Q: The target is the glycine cleavage system H protein, with this sequence: MYKVIEGLLYQRSDEWLKVEDDLGIVGITDYAQDKLGDIVYLEEAKVGKVVNKGDTVISIESVKAAADIHSPVSGEIVEVNKEAINNPFIINEDPYEKGWLFKIKIKDKGELKDLMDAKSYSEYRK

The starting minibinder is: SNEAFDEDSDATDDEKFDVAMGILDNAMEMLVEKQGLPDESSPHFQAVRSFFEDRMEALRDAGEITEESFRAVFRESIALYLA

Structure prediction before any mutation:
Amino acid sequence: MYKVIEGLLYQRSDEWLKVEDDLGIVGITDYAQDKLGDIVYLEEAKVGKVVNKGDTVISIESVKAAADIHSPVSGEIVEVNKEAINNPFIINEDPYEKGWLFKIKIKDKGELKDLMDAKSYSEYRK
Amino acid sequence: SNEAFDEDSDATDDEKFDVAMGILDNAMEMLVEKQGLPDESSPHFQAVRSFFEDRMEALRDAGEITEESFRAVFRESIALYLA
């Protein structure tokens, strides 16, 4: 069984979003890291870039596959995880805590209604 | 940092080359540790690294190190290392 964290929001493309006021923290799920395999490269998101919901923000490369990471919300990139860029395997080890990818200042909280809760995501990726 | 490969980067061709080599070195070191692949003393490791280095040198000399060209050579090198 893949781990799914209560209180996070999820996309069908396997990104998670943690909302703290107007700040969103984005990563990939335990399911996604397992299906990718060992991650060897994480593209660095550009701080200051404005993105729309669903836009590809960055790519991840693993030993067997590449994946695009789609923003779950519209907003401005405000922080990147330098530790994950320098050591991408921490995404495999700890996708929900140490393995976050970027932080976004949320432009439109109305978009959150389109995301899945942990129960819905668990059923989707059962 | 791989920001060096961005189109609007101020990085020189030599700086892009150094960043690319660092990314490969970190990835190969992780694969030695996590998957038990042959380490830097092995001919296999050295051959893969030389393959990557030669291809990146050619791209550098042509002014053609980009996100796309780096990732293509990087994928091929990782595939060779795992073979």

A: All structures and binding effects described here are computed, and however plausible, none has been measured.

Q: What happens with L31M and E67S together, in the binder's first and third helices?

A: The pair is predicted to impair binding. L31 only grazes the target's V63, whereas methionine rests against both V40 and V63. Meanwhile, serine gives up E67's hydrogen bond to the target's Y41. That loss may outweigh the added contact, but the two effects cannot be separated.

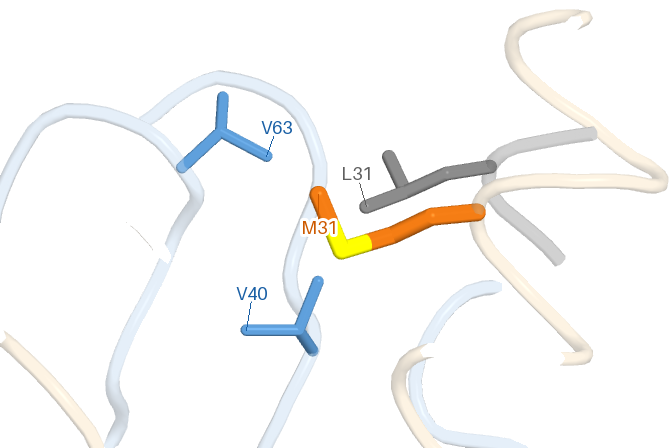
L31M beside the target's V40 and V63, with the old side chain gray, the new one orange and target residues blue. Each close-up shows one of several predicted models, with close polar atoms joined by dashes; a bond that most other predictions lack is treated as absent in the text.

Q: What about R71F, in the binder's third helix?

A: The predicted effect is negative. Arginine lies against the target's Y41 and E61, hydrogen-bonds to S59 and forms a salt bridge with E61. Phenylalanine still touches Y41 and E61 but can form neither bond, suggesting that bulk alone is insufficient here.

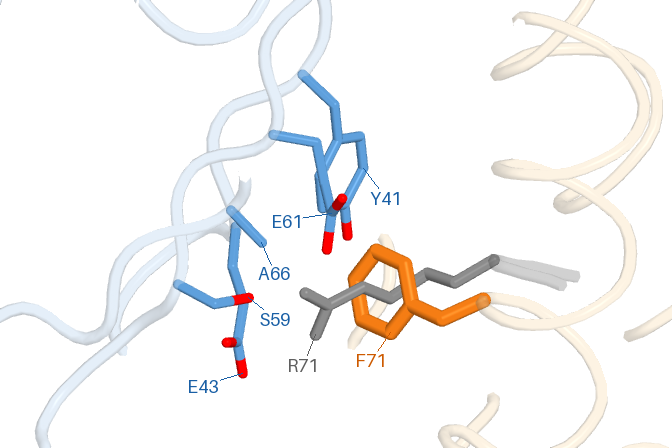
R71F with the target's Y41, E43, S59, E61 and A66.

Q: And M30E, in the first helix?

A: This replacement is predicted to impair binding. Both side chains touch the target's F89, but a carboxylate is probably a poorer partner than methionine for an aromatic ring, especially on an acidic target.

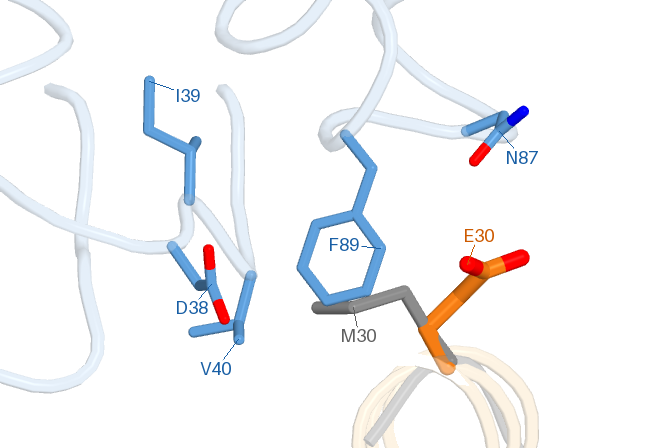
M30E with the target's D38, I39, V40, N87 and F89.

Q: How does L31T fare?

A: Its predicted effect is strongly negative. Leucine only brushes the target's V63, yet with threonine no reliable binding arrangement emerges. So light a contact does not explain this. The shorter, polar, beta-branched threonine may support the binder's helix less well.

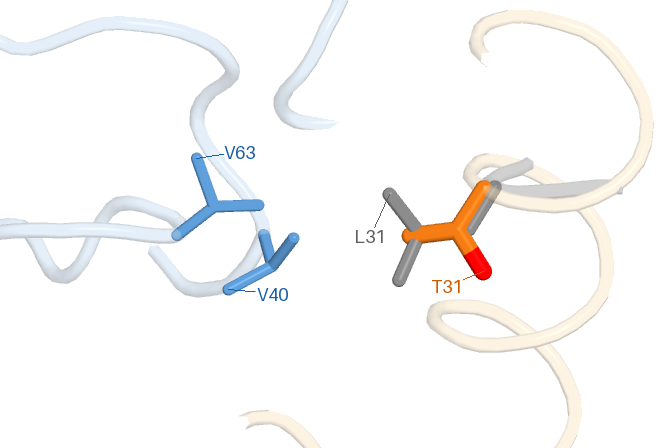
L31T near the target's V40 and V63, with the variant laid onto the earlier design's pose.

Q: What about F5A, in the binder's opening loop, with F70E in the third helix?

A: Together they are predicted to impair binding. The binder docks differently, and F70's contact with the target's Y41 disappears. Position 5 has no lasting target contact either way. Trading an aromatic contact for a charge is a plausible cause, though F5A could contribute.

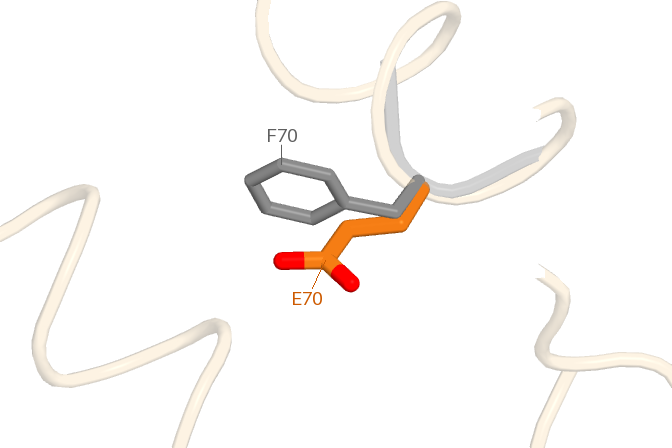
F70E, with the old binder laid onto the new pose and no target residue close enough to be drawn.

Q: What does Q35R do, in the first helix?

A: The predicted effect is negative. Glutamine hydrogen-bonds to the target's D38, while arginine merely skims D38 and V63. No salt bridge forms despite the opposite charges, perhaps because the longer side chain is poorly placed for one.

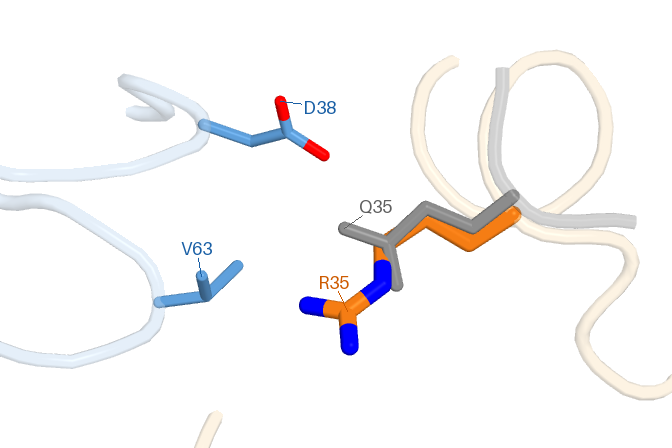
Q35R with the target's D38 and V63.

Q: And E67K, in the third helix?

A: It is predicted to improve binding, and becomes the best design so far. Glutamate hydrogen-bonds to the target's Y41 but sits near the like-charged E43. Lysine gives up that bond, lies along E43 and forms a salt bridge with it. Turning repulsion into attraction probably explains the gain, and the earlier serine offered no such attraction.

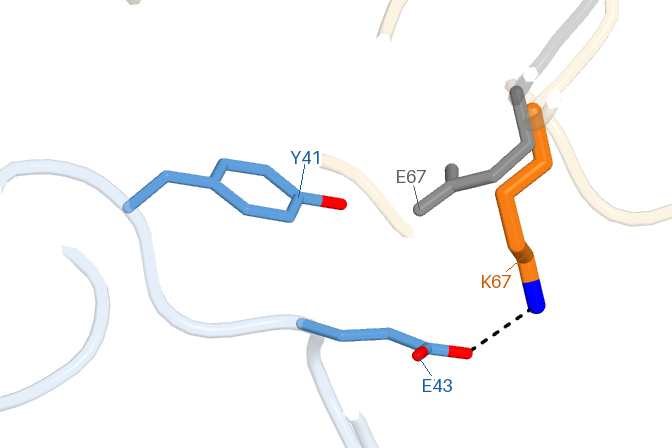
E67K with the target's Y41 and E43.

Q: With K67 carried forward, what do Q35N and F70M do?

A: The combination is predicted to impair binding. Asparagine keeps the hydrogen bond to the target's D38, and methionine still meets Y41, so the contacts offer little explanation. A shorter amide or the missing aromatic ring might fit less well, but neither replacement can be singled out.

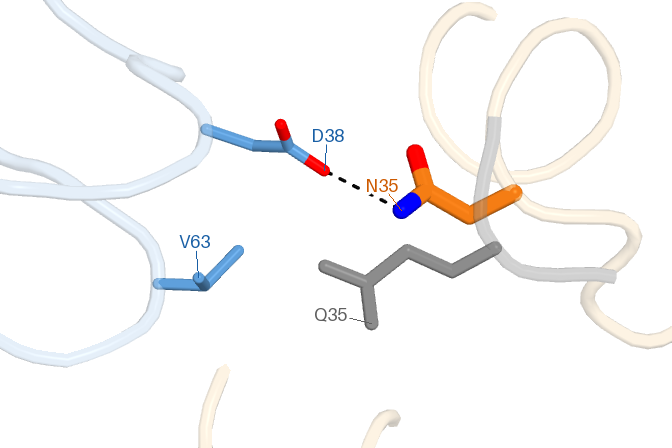
Q35N with the target's D38 and V63.

Q: What about L82F, near the end of the third helix?

A: Here the predicted effect is negative. Both residues touch the target's V63, so the ring gains no new partner. Elsewhere, the binder's K67 no longer lies snugly against the target's E43, hinting that the extra bulk shifts the helix.

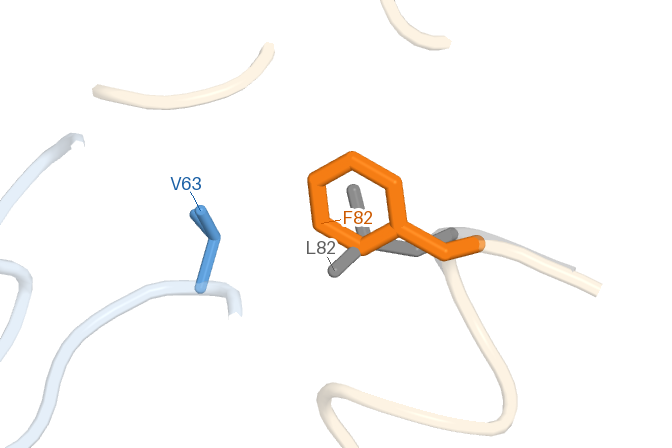
L82F with the target's V63.

Q: How do E3L and F5L fare together in the opening loop?

A: They are predicted to improve binding, and both enter the best design so far. E3 touches the target's E44, placing like charges together, whereas leucine nestles against E44 and K46 without that repulsion. Position 5 still makes no persistent target contact, and the binder's N2 loses its hydrogen bonds to the target's L42 and E44 backbone. Charge relief is a likely explanation, although neither replacement appears alone.

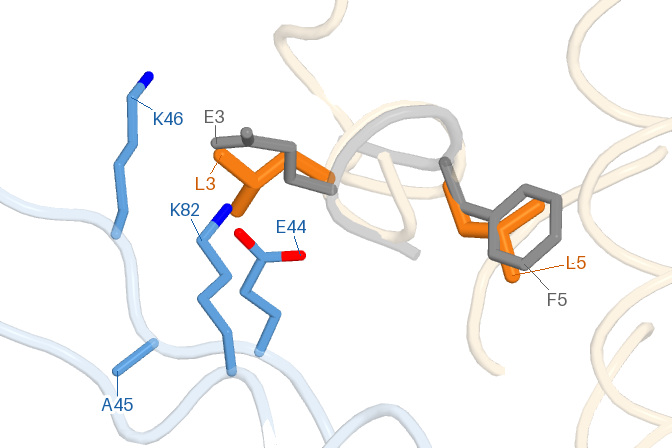
E3L and F5L with the target's E44, A45, K46 and K82.

Q: What about adding F74L, in the third helix?

A: The predicted effect is positive, making this the best design so far. Phenylalanine touches the target's V40 and Y41, and leucine only Y41. Elsewhere, the binder's D6 gains a salt bridge to the target's K46, N2 reaches I85 and M30 reaches D38, though N26 loses a hydrogen bond to the N86 backbone. The smaller side chain may let the surfaces settle together better.

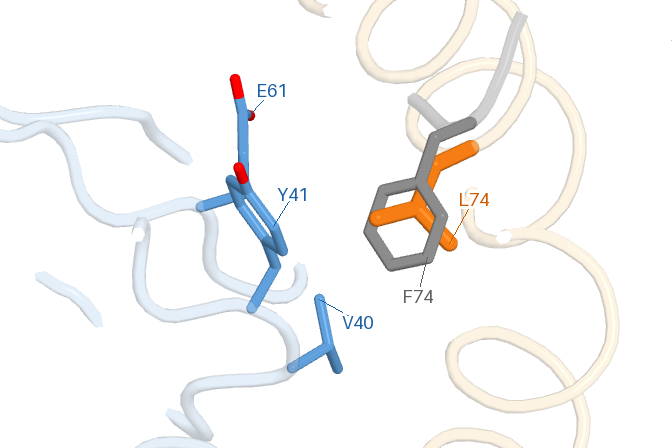
F74L with the target's V40, Y41 and E61.

Q: From there, what do L3F and D39G do, both in binder loops?

A: This variant is predicted to impair binding severely. Leucine's contacts with the target's E44 and K46 give way to a faint touch on Y41, and the binder's N2 loses its hold on E44 and I85. Position 39 has no stable target contact before or after. The ring may displace the opening loop, or glycine may loosen the fold.

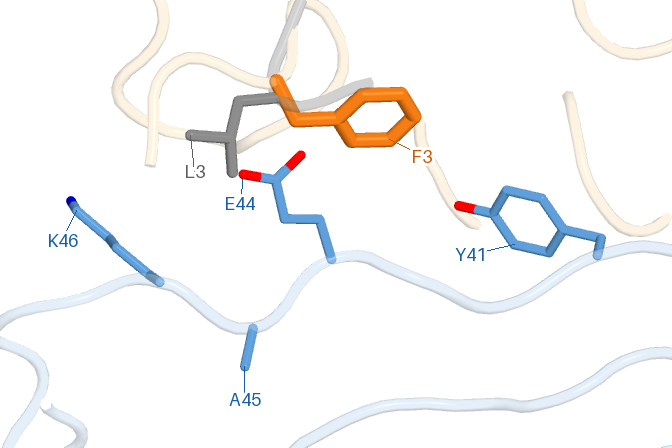
L3F with the target's Y41, E44, A45 and K46.

Q: And Q35H?

A: Predicted binding is essentially unchanged, so Q35 stays. Histidine preserves the hydrogen bond to the target's D38 and also leans against that residue, while the binder's L74 loses contact with Y41. Either side chain seems able to serve D38.

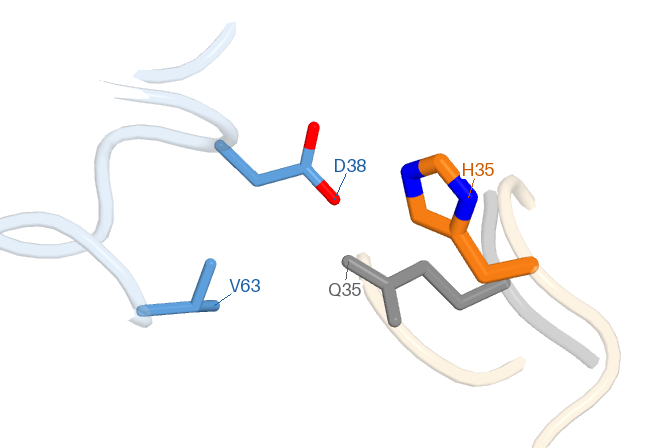
Q35H with the target's D38 and V63.

Q: What happens with F70W?

A: The predicted effect is strongly negative. Tryptophan still meets the target's Y41, but the binder loses N2's backbone hydrogen bond to E44, M30's contact with D38 and K67's close fit against E43. The larger ring may push the binder out of register.

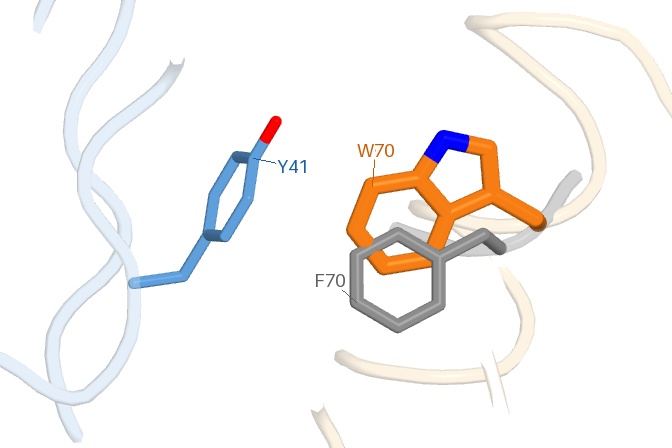
F70W with the target's Y41.

Q: What about K34G, in the first helix?

A: It is predicted to impair binding greatly. Lysine lays its hydrocarbon stem against the target's F89 and forms a salt bridge with E93. Glycine scarcely reaches F89 and cannot make the bridge. It may also destabilize the helix.

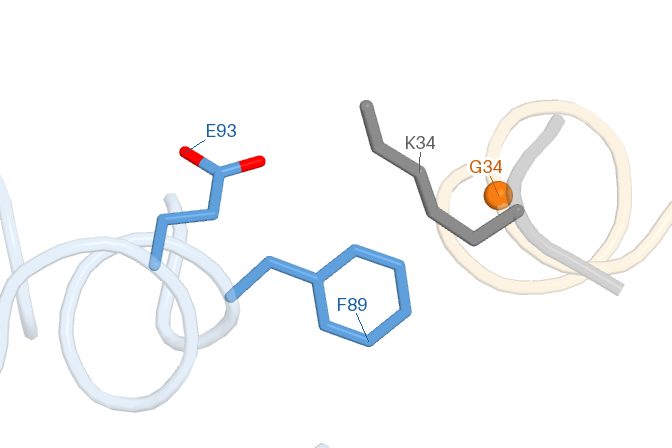
K34G with the target's F89 and E93.

Q: And N26H with L31N, both in that helix?

A: Their predicted effect is strongly negative. Histidine hydrogen-bonds to the backbone of the target's N86, which N26 hardly reaches. However, L31's now firm contact with the target's V63 gives way to glancing contacts with D38, V40 and V63. The threonine variant also suggests that a small polar residue suits position 31 poorly, though N26H may share responsibility.

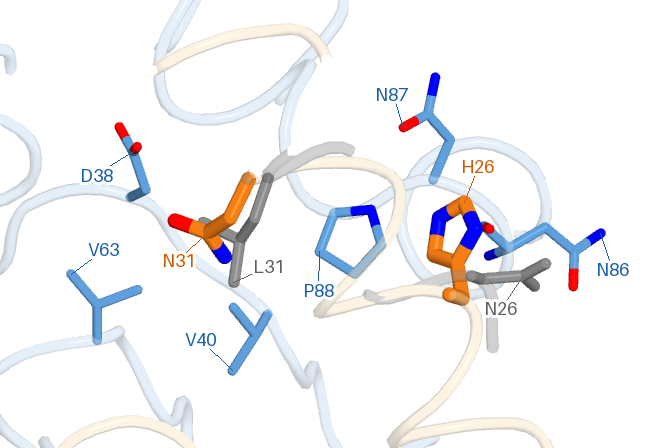
L31N and N26H with the target's D38, V40, V63, N86, N87 and P88.

Q: Which design is best overall?

A: The one carrying E3L, F5L, E67K and F74L. It is predicted to bind far better than the start, with a confidently modelled interface.

Its sequence is: SNLALDEDSDATDDEKFDVAMGILDNAMEMLVEKQGLPDESSPHFQAVRSFFEDRMEALRDAGEITKESFRAVLRESIALYLA

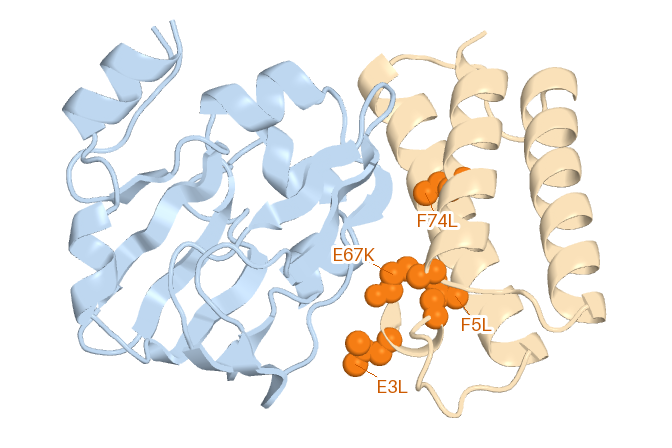
The whole final complex, with the target pale blue, the binder pale orange and side chains that differ from the start as orange spheres.

Q: What does this target want from a binder?

A: The predictions favor well-sized hydrophobic side chains on its exposed nonpolar patches. The binder's I23, F70 and L74 surround the target's Y41, A27 meets V40, M30 covers F89, and L31, I78 and L82 gather at V63. Leucine is preferred to phenylalanine at binder positions 74 and 82, and phenylalanine to tryptophan at 70.

Around these patches, they favor complementary charges. The binder's K67 pairs with the target's E43, R71 and R75 with E61, K34 with E93, and D6 and D8 with K46. Glutamine or histidine at binder position 35 supplies a hydrogen bond to the target's D38, and leucine at position 3 appears to suit E44 and K46.

They disfavor acidic binder residues facing the target's E43, E44 or F89, small polar residues at binder position 31, and replacements that strip K34 or R71 of their salt bridges. Positive charge appears useful where it can reach a partner, and a larger side chain that merely keeps the same contact tends to fare worse.